Researcher: The target is a LytR/AlgR family response regulator transcription factor from Eubacteriales: MKIAVCEDKAKEIDFLNIKIKKWAKEKNIDISIDNFTTAELFLFEWSDYDKYDIIFLDIKLSKMSGIELSNIIREKNNKVDIVFVTGFFKYALHGYRVGALQYLIKPIESSDLYFCLDKSLNRITNEFKESILILETTKKLLN

The starting design is a 68-residue minibinder: NPPPRAKDLTQGEKDHVKAVHAQGEALFARIRAEFGPEEGERRVREIQETDGYQEFKALYDDIVAEEQ

Predicted structure:
């Protein structure tokens, strides 16, 4: 499971990383977390548009906002889970309209974070099961 | 560029705005519990008086009024 975090505050990055790693250990799954302090750094590394399964975005980033970044992400990938983690109420409707999985007001609870991670894991697991079923059916038809 | 109105929202959009409002109310309740009714209420008002919150709250109130 591949996870991105776009947040410019070290304390917030550390909080999310610790909680995500604890969740992954409890689920007994392998994860990777890439942390980006700016939207521009994320975009520089995001050359494979299917690279991440879930992206956590703060709205207040130094140059390009998390809102602008979410629009760019959705131009290329409309399936990746986006979760806003922010102190700002103002952009709640925009978060819905970009198809965000959740719009979380800081400070968040571990349960809110785990809900998002569980939903993304379930989506990935179901997509894998569907792909296997399609492959097995195709083999039968070709024979 | 007029602000969004409840009559122009889908039900999914309305439900989302209500969910974010509920998160805000839970936050305000925690602040009041931590700092007491006077200092807690002062801290909650400081958040609620921001332009960003007032714009959000106006949309929420419009949704609730439409459902009446």
């Amino acid at each position: 499971m591949k996870i991105a975090v776009c947040e410019d505050k070290a304390k917030e990055i550390d909080f999310l990383n610790i909680k995500i790693k604890k969740w992954a250990k409890e689920k007994n799954i392998d994860i990777s977390i890439d942390n980006f302090t700016t939207a521009e750094l994320f975009l520089f590394e995001w050359s494979d548009y299917d690279k991440y399964d879930i992206i956590f975005l703060d709205i207040k980033l130094s140059k390009m906002s998390g809102i602008e970044l979410s629009n760019i992400i959705r131009e290329k990938n409309n399936k990746v889970d986006i979760v806003f983690v922010t102190g700002f109420f103002k952009y709640a409707l925009h978060g819905y309209r970009v198809g965000a999985l959740q719009y979380l007001i800081k400070p968040i609870e571990s349960s809110d974070l785990y809900f998002c991670l569980d939903k993304s894991l379930n989506r990935i697991t179901n997509e894998f099961k569907e792909s296997i079923l399609i492959l097995e059916t195709t083999k039968k038809l070709l024979n | 560029n007029p602000p969004p109105r409840a009559k122009d929202l889908t039900q999914g959009e309305k439900d989302h705005v209500k969910a974010v409002h509920a998160q805000g109310e839970a936050l305000f309740a925690r602040i009041r519990a931590e700092f007491g009714p006077e200092e807690g209420e002062r801290r909650v008002r400081e958040i609620q008086e921001t332009d960003g919150y007032q714009e959000f709250k106006a949309l929420y109130d419009d949704i609730v009024a439409e459902e009446q």

What is the site like?

Modeller: It centres on the target's hydrophobic Phe89, Ala92, Leu93, Tyr96 and Ile105, with charged Lys90, Arg97 and Glu109 around them. The binder meets it with its opening loop and helices 1 and 3. All structures and outcomes here are computed, and none is measured.

Researcher: Where does the glutamine 23 to tyrosine mutant land relative to the starting design?

Modeller: Below it, in the predictions. Gln23, in binder helix 1, hydrogen bonds to the backbone of target Tyr103 and Ile105 and lies against Leu104. The mutant cannot be placed reliably, so it is only an inference that a rigid ring fits poorly beside this strand.

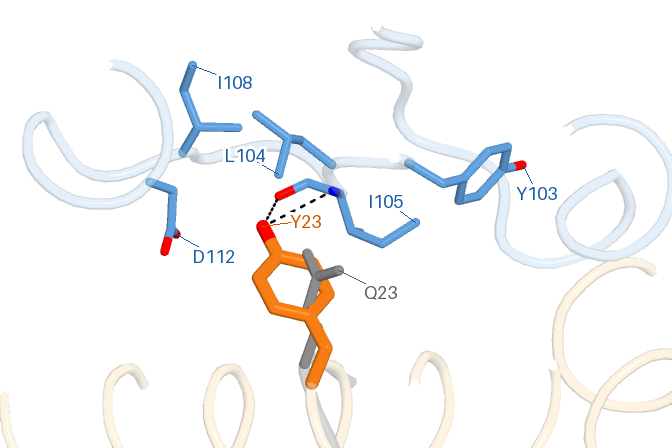
Glutamine 23 to tyrosine near target Tyr103, Leu104 and Ile105, with the old side chain gray, the new one orange and target residues blue. Dashes in these pictures mark polar contacts in a single prediction; a bond that most other predictions lack is treated as absent in the text.

Researcher: If we introduce arginine 30 to valine, should we expect improvement?

Modeller: No, expect a decline. Binder Arg30, further along helix 1, forms a salt bridge with target Glu109. A short, greasy side chain may suit this polar edge poorly, though the mutant's position is too uncertain to say.

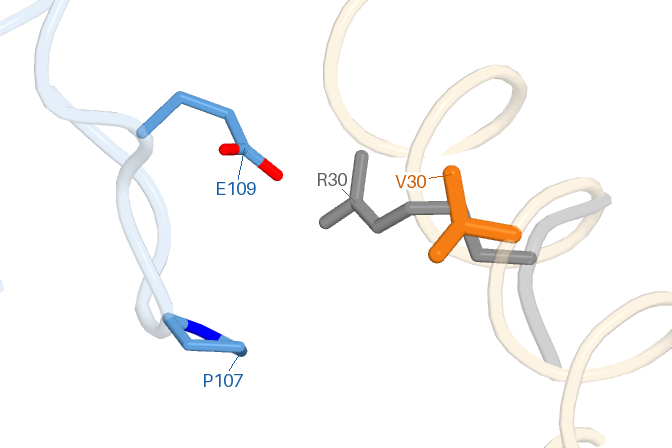
Arginine 30 to valine, with target Pro107 and Glu109.

Researcher: Does isoleucine 47 to tryptophan weaken binding?

Modeller: No, it is predicted to strengthen it greatly. From binder helix 2, Ile47 only grazes target Phe89, whereas tryptophan rests against Gly87, Phe89 and Ile105. Its broad ring probably covers hydrophobic surface that isoleucine cannot reach. This becomes the best design so far.

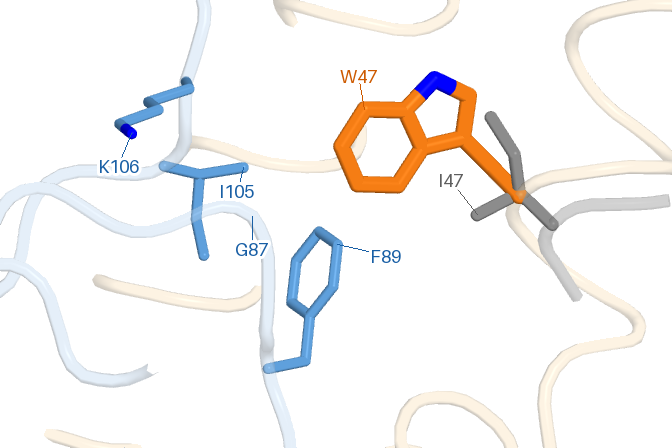
Isoleucine 47 to tryptophan, with target Gly87, Phe89, Ile105 and Lys106.

Researcher: Where does tyrosine 53 to phenylalanine land relative to that?

Modeller: On par, as modelled, so Tyr53 stays. Either ring in binder helix 3 leans on target Phe89, suggesting that the hydroxyl adds little.

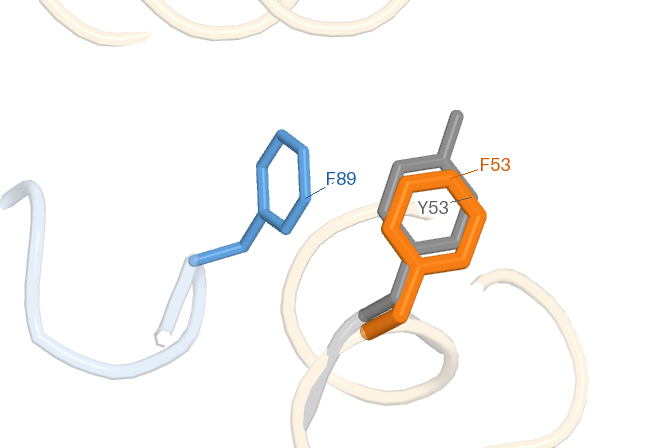
Tyrosine 53 to phenylalanine, with target Phe89.

Researcher: Should we expect arginine 30 to glutamate to improve the binder?

Modeller: No, expect a steep decline. The salt bridge to target Glu109 gives way to two negative charges close together, which presumably repel. Arg30 stays.

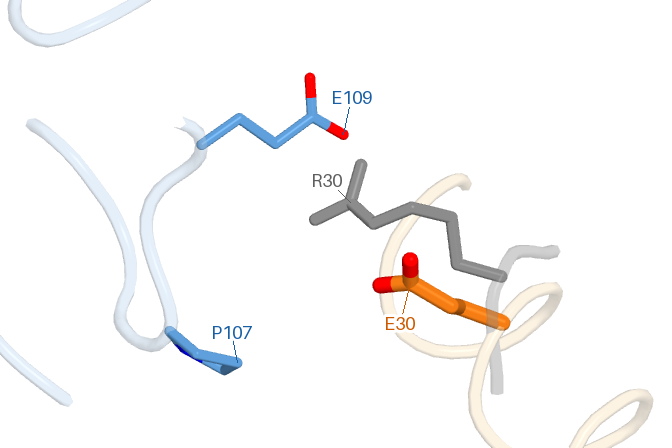
Arginine 30 to glutamate, with target Pro107 and Glu109.

Researcher: Does pairing valine 17 to isoleucine with glutamate 66 to alanine weaken binding?

Modeller: No, predicted binding strengthens, and both edits carry forward. In binder helix 1, Val17 has no lasting target contact, but the longer isoleucine reaches Ala92 and Leu93. Position 66, in helix 3, makes no consistent contact either way. The added hydrophobic contact is a plausible cause, but neither edit is tested alone.

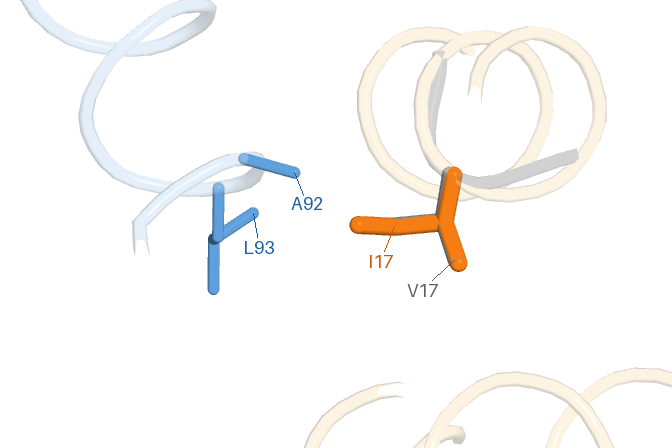
Valine 17 to isoleucine, with target Ala92 and Leu93.

Researcher: Where does glycine 52 to aspartate land?

Modeller: Above the best design so far, by prediction, and it is kept. Gly52, in binder helix 3, just brushes target Phe89 and Lys90. Aspartate nestles against both and Phe88, and hydrogen bonds to the backbone of Phe89 and Lys90. A short carboxylate is well suited to accepting bonds from a loop's amides, which may explain the gain.

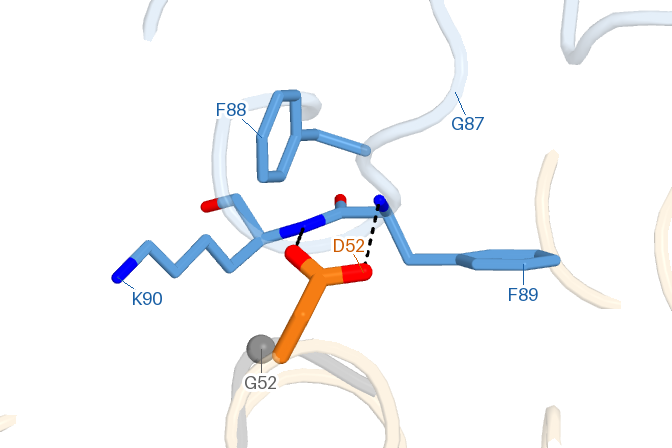
Glycine 52 to aspartate, with target Gly87, Phe88, Phe89 and Lys90.

Researcher: If we then introduce aspartate 52 to lysine, should we expect improvement?

Modeller: No, expect a large decline. Lysine still meets target Phe88 and Lys90, but loses the Phe89 contact and both backbone bonds. Binder Glu55 gains a salt bridge with Lys90, which apparently cannot compensate. Asp52 stays.

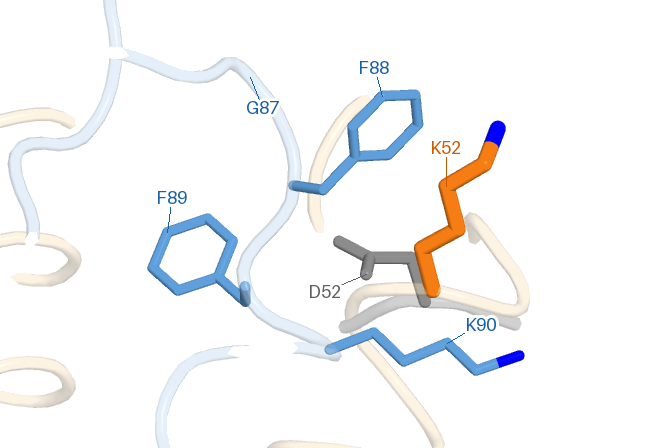
Aspartate 52 to lysine, with target Gly87, Phe88, Phe89 and Lys90.

Researcher: Does arginine 30 to asparagine weaken binding?

Modeller: No, predicted binding looks unaffected, and Arg30 remains. Here arginine bonds to the backbone of target Pro107 as well as pairing with Glu109. Asparagine only skims Glu109, and binder Trp47 loses touch with Ile105. Those losses don't explain the tie, but the salt bridge seems dispensable in this design if a neutral polar residue replaces it.

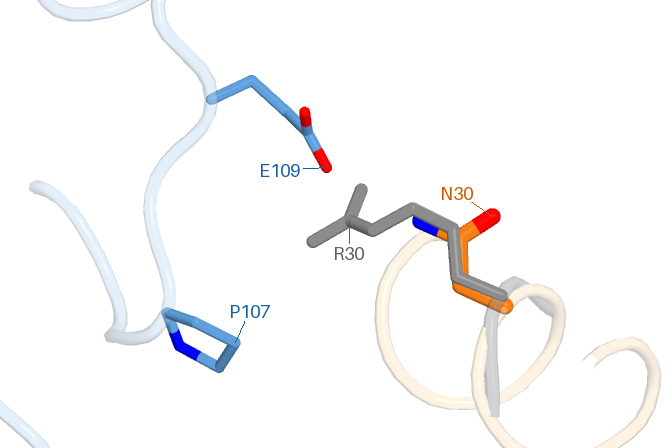
Arginine 30 to asparagine, with target Pro107 and Glu109.

Researcher: Where does the glycine 12 to asparagine mutant land?

Modeller: Level with the best design so far, as computed, so it is not adopted. Early in binder helix 1, asparagine turns a glancing contact with target Tyr96 into a fuller one, without evident benefit.

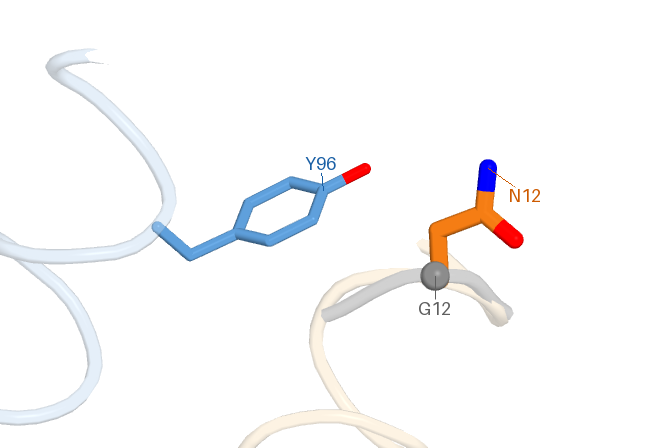
Glycine 12 to asparagine, with target Tyr96.

Researcher: Should we expect improvement from glutamate 13 to tryptophan?

Modeller: No, expect a decline. Glu13, in binder helix 1, lies against target Leu93 and Tyr96 and forms a salt bridge with Arg97. Tryptophan keeps the first two contacts but loses the bridge. Its bulk may also displace neighbours: binder Pro4 and Leu9 lose Leu93, and His16 no longer rests on Ala92.

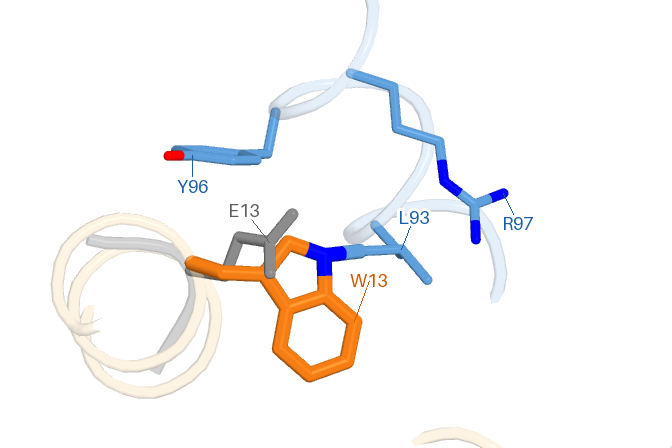
Glutamate 13 to tryptophan, with target Leu93, Tyr96 and Arg97.

Researcher: Does leucine 27 to valine weaken binding?

Modeller: No, binding looks unchanged in the model, and Leu27 stays. From binder helix 1, leucine sits against target Pro107, while the shorter valine only grazes Ile105, Lys106 and Pro107. New contacts from binder Gln23 to Ile105 and binder Phe28 to Phe89 may offset the loss.

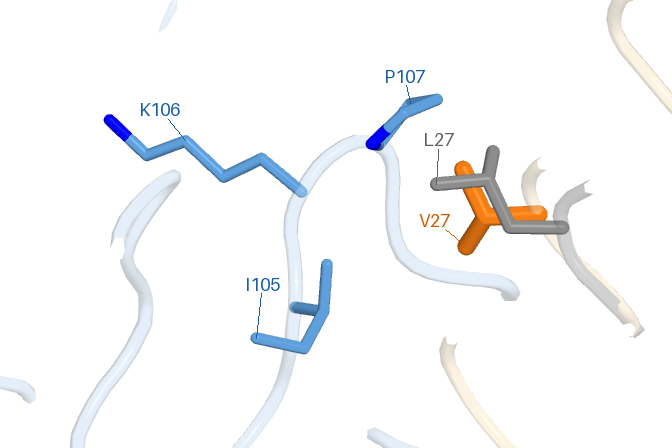
Leucine 27 to valine, with target Ile105, Lys106 and Pro107.

Researcher: Where does glutamate 13 to arginine land?

Modeller: Far below the best design so far, in the predictions. Arginine still touches target Leu93 and Tyr96, but puts a positive charge beside Arg97, probably turning attraction into repulsion. Binder Leu59 gains contact with Leu93, while Leu9 loses it and Ile17 loses Ala92. Glu13 stays.

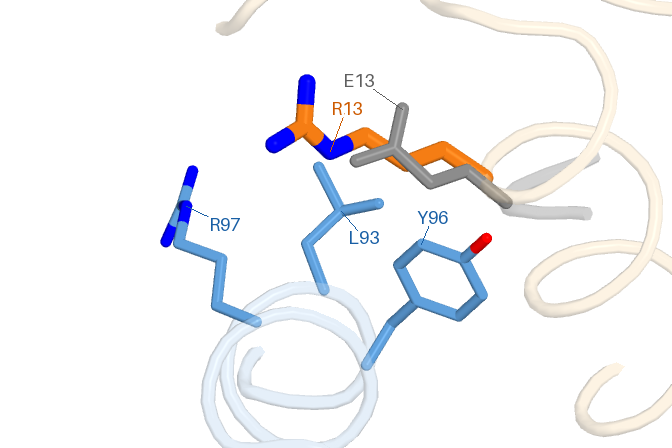
Glutamate 13 to arginine, with target Leu93, Tyr96 and Arg97.

Researcher: If we introduce leucine 9 to phenylalanine together with aspartate 52 to alanine, should we expect improvement?

Modeller: No, expect a sharp decline, so neither is kept. In the binder's opening loop, either residue at 9 contacts target Leu93. Ala52 loses the backbone bonds and hardly reaches Phe88, Phe89 and Lys90, although binder Glu55 again pairs with Lys90. Losing aspartate is the likelier cause, given the lysine mutant, but the two edits cannot be separated.

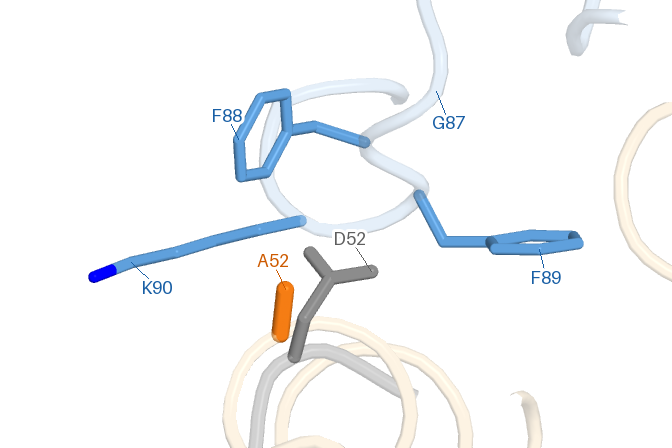
Aspartate 52 to alanine, with target Gly87, Phe88, Phe89 and Lys90.

Researcher: Does glutamate 55 to glutamine weaken binding?

Modeller: No, predicted binding holds steady, and Glu55 remains. Both side chains lie along target Lys90 from binder helix 3. Glutamate makes no salt bridge in this design, so its charge may matter little.

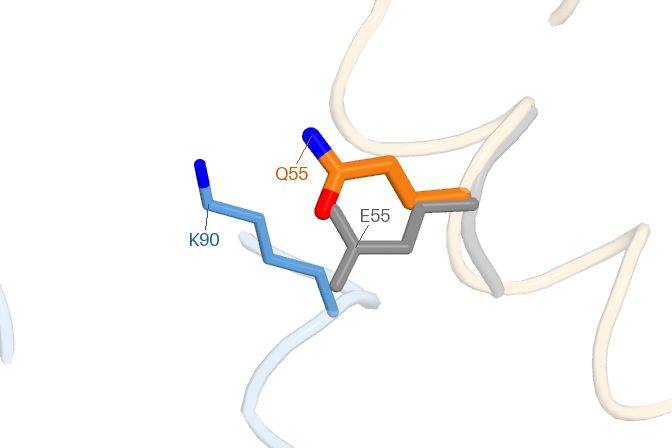
Glutamate 55 to glutamine, with target Lys90.

Researcher: Where does glutamine 23 to methionine land?

Modeller: On par, by prediction, so Gln23 stays. Methionine gives up the bonds to the target strand's backbone but lies against Leu104 and Ile105, while binder Val20 loses Ile105. Hydrophobic contact may substitute for those bonds, provided the side chain is slim and flexible, unlike tyrosine.

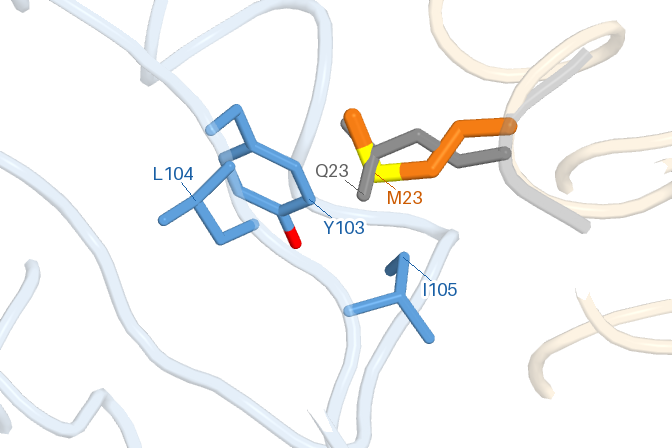
Glutamine 23 to methionine, with target Tyr103, Leu104 and Ile105.

Researcher: Which design is best overall?

Modeller: The one combining isoleucine 47 to tryptophan, valine 17 to isoleucine, glutamate 66 to alanine and glycine 52 to aspartate. It is predicted to be far better than the start, with a confidently modelled interface: NPPPRAKDLTQGEKDHIKAVHAQGEALFARIRAEFGPEEGERRVREWQETDDYQEFKALYDDIVAAEQ

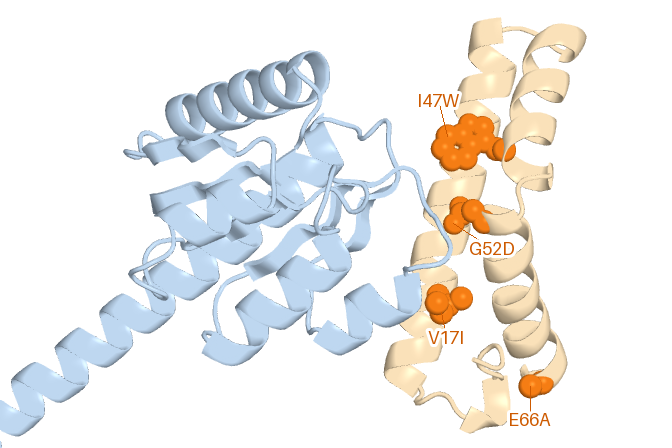
The final complex, with the target pale blue, the binder pale orange and side chains that differ from the start as orange spheres.

Researcher: What does this target want from a binder?

Modeller: The predictions favor covering target Phe89 and Ile105 with a large aromatic at binder position 47, alongside Val20 and the rings at 53 and 56. Binder Pro4, Leu9, His16 and Ile17 cover the patch around Ala92 and Leu93, though Ile17's own benefit is unproven.

Around that core, they favor aspartate at 52 for the target loop's backbone, glutamate at 13 opposite Arg97, a flexible glutamine or methionine at 23, and arginine or asparagine at 30. Positions 12, 27 and 55 tolerate the modest changes tried. They disfavor bulky rings at 13 and 23, valine at 30, lysine at 52, and like charges facing target Arg97 or Glu109.